Side-chain swaps in a minibinder against a bacterial DNA-binding protein

The target is a DNA-binding protein from Pseudomonadota, or possibly one domain of it.

Target sequence: MKKYTELDRIIMEKIGVTPIPFHLLFSHDDIPAECKKIAMKEGKSEPFRILDRRLQALRKAGNIRSTSKGWVRT

The site is mostly helical. It offers aromatic side chains (F22, H23, F26, F48 and, on a strand, W71) alongside charged and polar ones (E46, R49, D52, Q56 and R59).

The starting binder has 87 residues: SLEEARRIARRLFQEEPEVARTARELVRRVRRGELLPDRAIVRLLSLVRKVLREKGVRLSKFFKAFIVAAILAEAQAEAEAEEAASQ

Here is the predicted structure of the unmutated complex.
Amino acid sequence: MKKYTELDRIIMEKIGVTPIPFHLLFSHDDIPAECKKIAMKEGKSEPFRILDRRLQALRKAGNIRSTSKGWVRT
Amino acid sequence: SLEEARRIARRLFQEEPEVARTARELVRRVRRGELLPDRAIVRLLSLVRKVLREKGVRLSKFFKAFIVAAILAEAQAEAEAEEAASQ
């Protein structure tokens, strides 16, 4: 959890009341950069999987929910 | 550009049977509530990356994600049209 604190913070700044889908989240400069950093540290070649994993964790924690148009804050 | 991503997505949806079949199945699962919409993007992205690699096409990973979203939009529009036609 500590190593994802900055990524999770950035994700929560982008997700509000207006739905935002995965591909738009991944298009922000700071999210892909943080995902790439974590992917390199973990020996992973696909930064988009890091974003997916954190979105699922935040959803399971109750901070965000999935809609047909994207992610929103709970 | 978004217009280029949509053009490529339409081509892949029309010309790559494995991509079209997978996109239709993922949309079906999403419409049934069996799969989160953004998980469909992640699953299809894996396949599209593989297909483009096999064809020797090199595109940025961000652009591929937009293409994937557009492919799923094609499959969603198809499903909505079929549902409307059956009513």
């Amino acid at each position: 959890m500590k190593k994802y604190t900055e990524l999770d913070r950035i994700i929560m700044e982008k997700i509000g009341v207006t739905p935002i889908p995965f591909h738009l989240l991944f298009s922000h400069d700071d999210i892909p950069a943080e995902c790439k950093k974590i992917a390199m540290k973990e020996g992973k070649s696909e930064p988009f999987r890091i974003l997916d994993r954190r979105l699922q964790a935040l959803r399971k924690a109750g901070n965000i929910r999935s809609t047909s148009k994207g992610w929103v804050r709970t | 550009s978004l217009e280029e991503a949509r053009r490529i997505a339409r081509r892949l949806f029309q010309e790559e049977p494995e991509v079209a079949r997978t996109a239709r199945e993922l949309v079906r699962r999403v419409r049934r509530g069996e799969l989160l919409p953004d998980r469909a993007i992640v699953r299809l992205l894996s396949l599209v990356r593989k297909v483009l690699r096999e064809k020797g096409v090199r595109l940025s990973k961000f652009f591929k994600a937009f293409i994937v979203a557009a492919i799923l939009a094609e499959a969603q529009a198809e499903a909505e049209a079929e549902e409307a036609a059956s009513q």

It meets the target through helix 3, the loop just before it, and helix 4. All structures and binding outcomes here are computed predictions, with no experimental measurements behind them.

Trial 1. I41F+F62L changes binder I41 on helix 3, which rests against target F22, and F62 on helix 4, which contacts target F26 and P32. The pair is predicted to be strongly deleterious. No reliable bound arrangement emerges, so contacts cannot explain the loss or assign it to either swap.

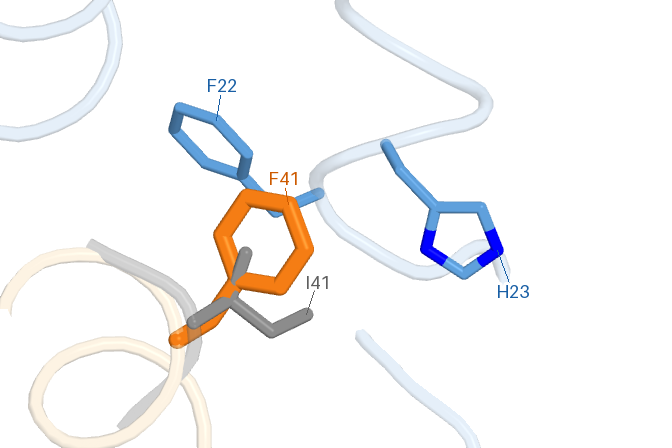
I41F overlaid on the earlier pose, with the old side chain gray, the new one orange, and target F22 and H23 blue. In every panel, a dashed line is a polar contact in that particular model; a bond that most other predictions lack is treated as absent in the text.

Trial 2. L36S+L45F replaces two binder leucines: L36 in the loop, against target R59 and S66, and L45 on helix 3, against target F48. The variant is predicted to bind far more weakly, and its placement is uncertain. Serine may give up useful nonpolar surface, or phenylalanine may crowd target F48.

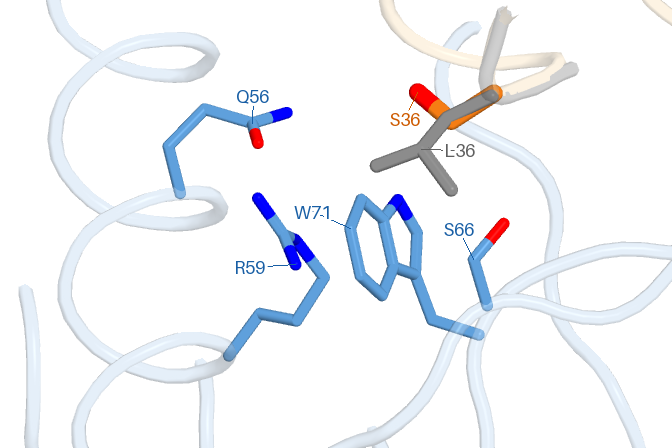
L36S overlaid on the earlier pose, near target R59 and S66.

Trial 3. L36K+P37L alters the same loop leucine and binder P37, which only grazes target S66, T67 and S68 from the start of helix 3. Predicted binding is much weaker, with no dependable model of the complex. Lysine might be repelled by target R59, and losing proline might loosen the turn into the helix.

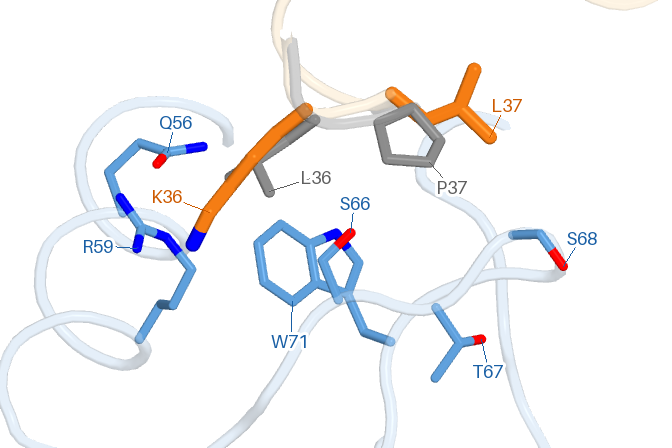
L36K+P37L overlaid on the earlier pose, near target R59, S66, T67 and S68.

Trial 4. F62Q puts a polar amide in place of the binder ring that lies against target F26 and P32. The swap is predicted to be strongly beneficial and is carried forward. Q62 still touches target F26 but leaves P32. These contacts alone do not explain the gain; perhaps a flexible, polar side chain is easier to accommodate here than a rigid ring.

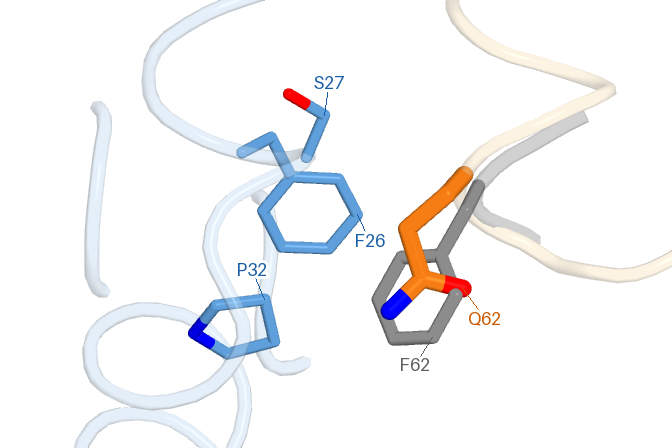
F62Q beside target F26, S27 and P32.

Trial 5. D38I replaces a helix 3 aspartate that contacts target F22 and W71, hydrogen-bonding to the former's backbone and to the latter. The variant is predicted to bind far more weakly than the best design so far and cannot be placed with confidence. Isoleucine's side chain forms no hydrogen bonds, and its branched, nonpolar bulk probably fits poorly.

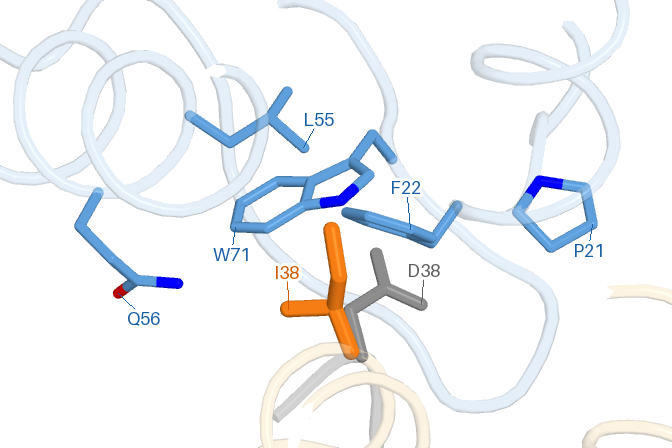
D38I overlaid on the earlier pose, near target F22, Q56 and W71.

Trial 6. I41E+K61D introduces acids at binder I41, which touches target F22, and K61 on helix 4, which touches target F26. Much tighter binding is predicted, and both swaps are kept. E41 holds on to target F22 and reaches H23, hydrogen-bonding to its backbone and side chain, while D61 hardly meets the target. Binder Q62 now contacts target P32, and binder D38 trades its earlier hydrogen bonds for bonding to target Q56, close to the like-charged target D52. Glutamate's mix of a short hydrocarbon stem and a hydrogen-bonding tip plausibly helps, though neither swap is tested alone.

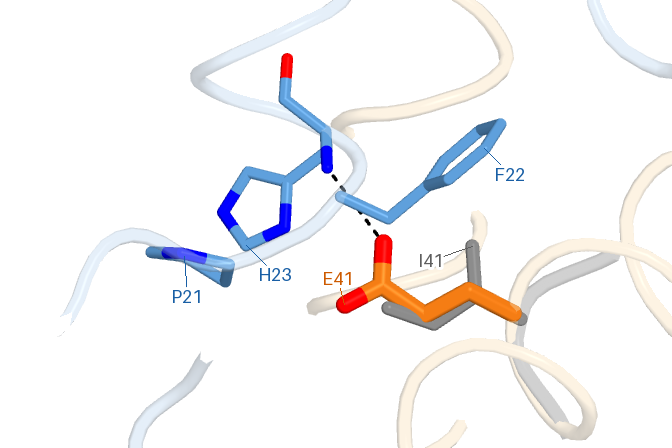
I41E beside target P21, F22 and H23.

Trial 7. D38S+V68A shrinks binder D38, now among target F22, D52, Q56 and W71, and V68, a helix 4 residue with no lasting target contact. The pair is predicted to be beneficial and becomes part of the best design so far. S38 sits against target W71 and hydrogen-bonds to it. A small, neutral hydroxyl probably relieves repulsion from target D52, although V68A may also contribute.

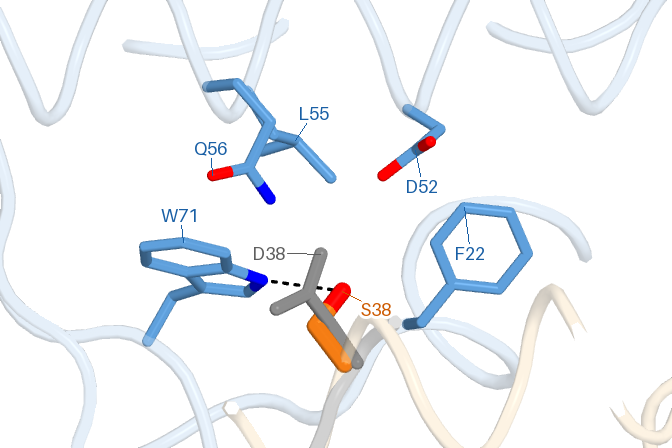
D38S among target F22, D52, Q56 and W71.

Trial 8. Q14R+R49L changes binder Q14 on helix 1, outside the interface, and binder R49 on helix 3, which lies along target F48 and forms a salt bridge with target E46. The effect is predicted to be neutral, and neither swap is kept. L49 retains the contact with target F48 but loses the salt bridge, suggesting that the charge pair is dispensable, unless Q14R compensates.

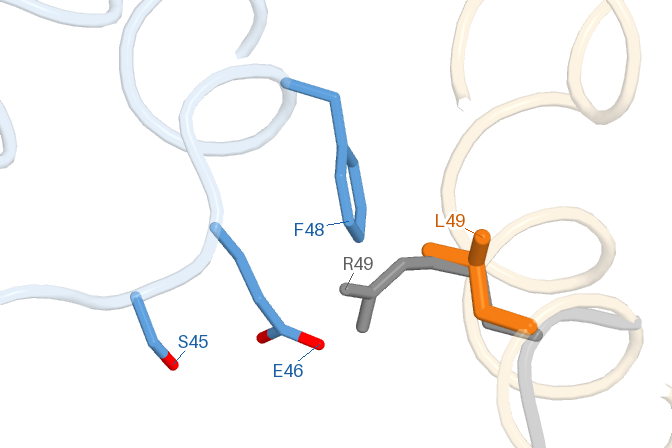
Binder R49L beside target S45, E46 and F48.

Trial 9. L45R places a long, charged side chain where binder L45 meets target F48. This is predicted to be strongly deleterious, and no trustworthy complex results. The likely difficulty is fitting both extra length and a charge into a nonpolar contact.

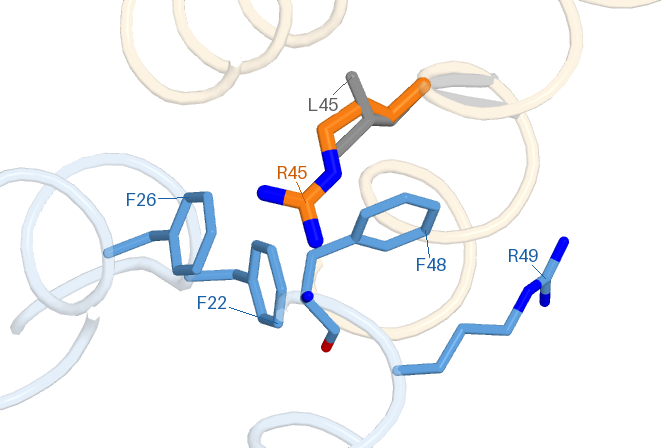
L45R overlaid on the earlier pose, near target F22, F26, F48 and R49.

Trial 10. S38L+R49Q replaces the binder serine bonded to target W71 and the binder arginine that contacts target E46 and F48. Predicted binding falls sharply. L38 touches target G70 and W71 without the hydrogen bond, while Q49 keeps target F48 and hydrogen-bonds to target E46. Since trial 8 tolerates losing the arginine and trial 5 disfavors isoleucine at 38, S38L is the likelier cause.

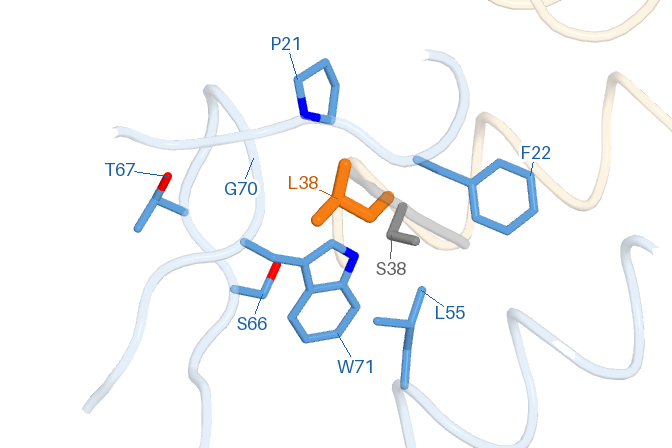
S38L among target F22, G70 and W71.

Trial 11. V19I adds a carbon to a helix 2 residue that makes no persistent contact with the target. Predicted binding is essentially unchanged, so valine stays. I19 is likewise off the interface, where the binder presumably absorbs such a conservative change.

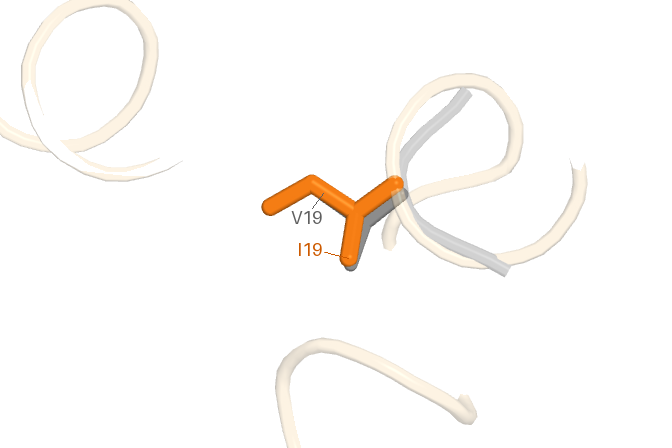
V19I, with no target residue near enough to show.

Trial 12. F66N exchanges a helix 4 ring, which covers target H23, L24 and S27, for a small amide. The swap is predicted to be neutral and is not retained. N66 only brushes target H23 and S27, so the ring's contacts apparently add less than their extent suggests.

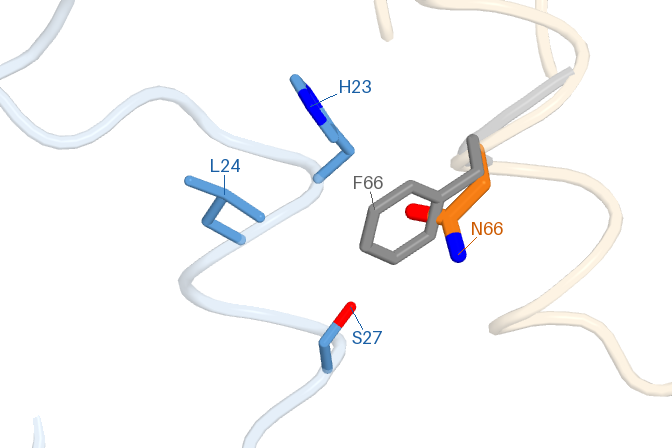
F66N beside target H23, L24 and S27.

Trial 13. V42Y+L45Y puts tyrosines at binder V42, nestled among target F22, F48 and D52, and at L45, a helical turn away against target F48. The variant is predicted to bind far more weakly. Y42 contacts target F48, R49 and D52, hydrogen-bonding to that arginine, and Y45 contacts target F22, F26 and F48. However, binder S38 loses its hydrogen bond to target W71, and binder Q62 leaves target F26 and P32. One or both rings probably wedge the binder out of position.

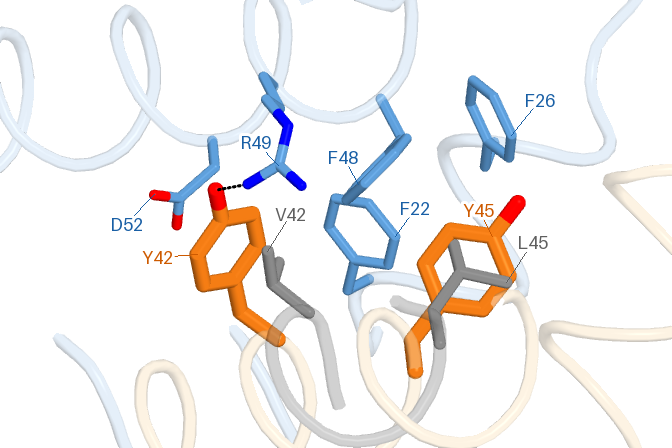
V42Y+L45Y among target F22, F26, F48, R49 and D52.

Trial 14. V30I+Q62R alters binder V30 on helix 2, off the interface, and Q62, which touches target F26 and P32. The prediction is neutral, leaving the best design so far as it is. R62 instead contacts target S27 and forms a salt bridge with target D29. The new contacts may simply offset the old, consistent with this position accepting flexible, polar residues.

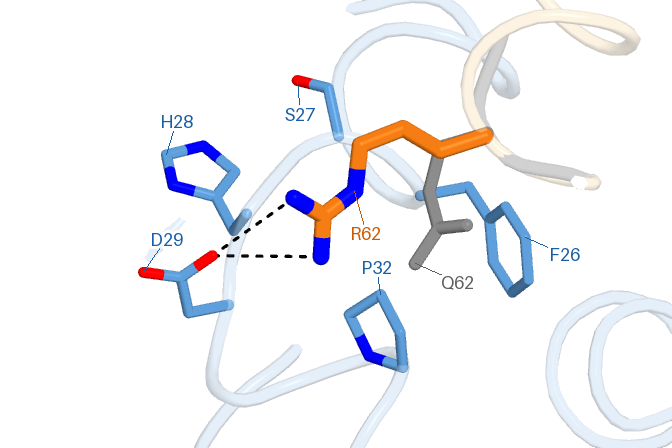
Q62R near target F26, S27, D29 and P32.

Trial 15. S46E+F66Q changes binder S46 on helix 3, hydrogen-bonded to target R49, and the binder ring over target H23, L24 and S27. Binding is predicted to stay about the same, and the pair is not kept. Binder E46 forms a salt bridge with target R49 and touches target F48. Meanwhile binder Q66 only skims the target, and binder L36 loses target S66. As trial 12 suggests that the ring is expendable, the added salt bridge probably brings little net benefit.

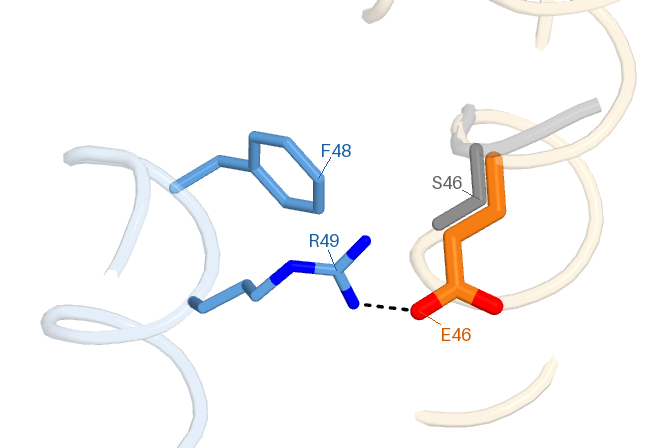
Binder S46E beside target F48 and R49.

Trial 16. R49K substitutes lysine for the binder arginine that meets target E46 and F48. This is predicted to be neutral, and arginine remains. K49 preserves both the salt bridge and the contact with the ring, probably because it also carries a positive charge on a long hydrocarbon stem.

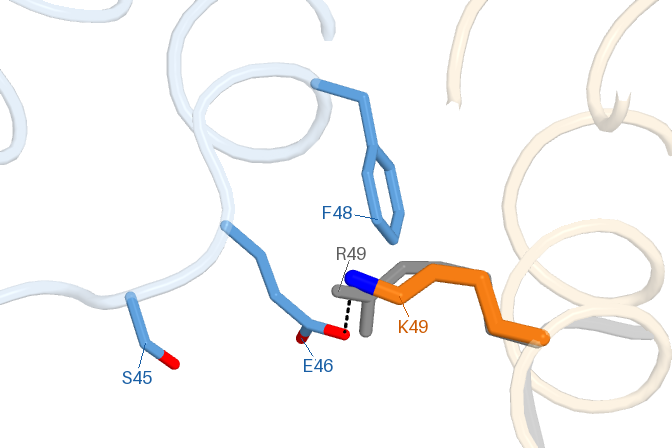
Binder R49K beside target S45, E46 and F48.

Trial 17. A65M lengthens a helix 4 alanine that touches target H23. The swap is predicted to be deleterious and is dropped. M65 reaches target F22, H23, F26 and F48. Binder S38 gains contact with target F22 but loses its hydrogen bond to W71, and binder Q62 loses target P32. As in trial 13, added bulk seems to disturb the fit elsewhere.

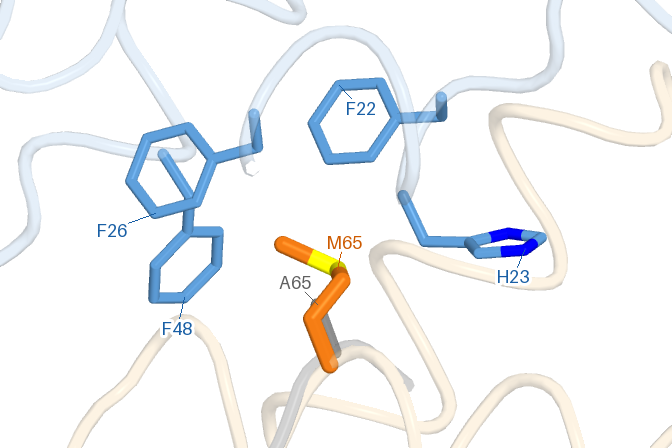
A65M among target F22, H23, F26 and F48.

The best design overall comes from trial 7 and carries D38S+I41E+K61D+F62Q+V68A. It is predicted to bind far more tightly than the start, with a confidently modelled interface.

Final sequence: SLEEARRIARRLFQEEPEVARTARELVRRVRRGELLPSRAEVRLLSLVRKVLREKGVRLSDQFKAFIAAAILAEAQAEAEAEEAASQ

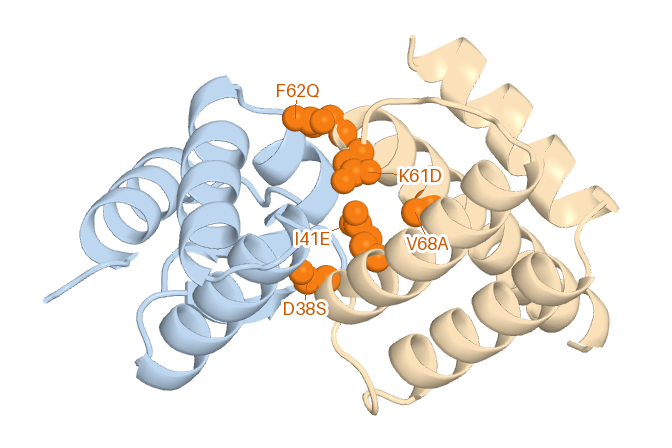
The final complex, with the target pale blue, the binder pale orange and side chains that differ from the start as orange spheres.

Against this target, the predictions favor modest nonpolar side chains facing the aromatic patch: binder V42 and L45 against target F22 and F48, and A65 against target H23. Around them, they favor polar residues: a small serine at binder 38 for target W71, glutamate at 41 for target H23, and glutamine or arginine at 62. The evidence for S38 and E41 comes from pairs that also include A68 and D61, respectively.

Binder positions 46, 49 and 66 appear more forgiving, although every residue tried at 49 keeps contact with target F48. Binder R39, paired with target D52, and A69, against target H23, go untested. Binder L36 and P37 are safest retained, though they change only in combined swaps.

The predictions argue against bulky nonpolar residues at binder 38, arginine at 45, methionine at 65 and, on evidence from paired swaps, aromatic rings at 41, 42 or 45. They favor a close fit across both helices over extra contacts gained by enlarging a side chain.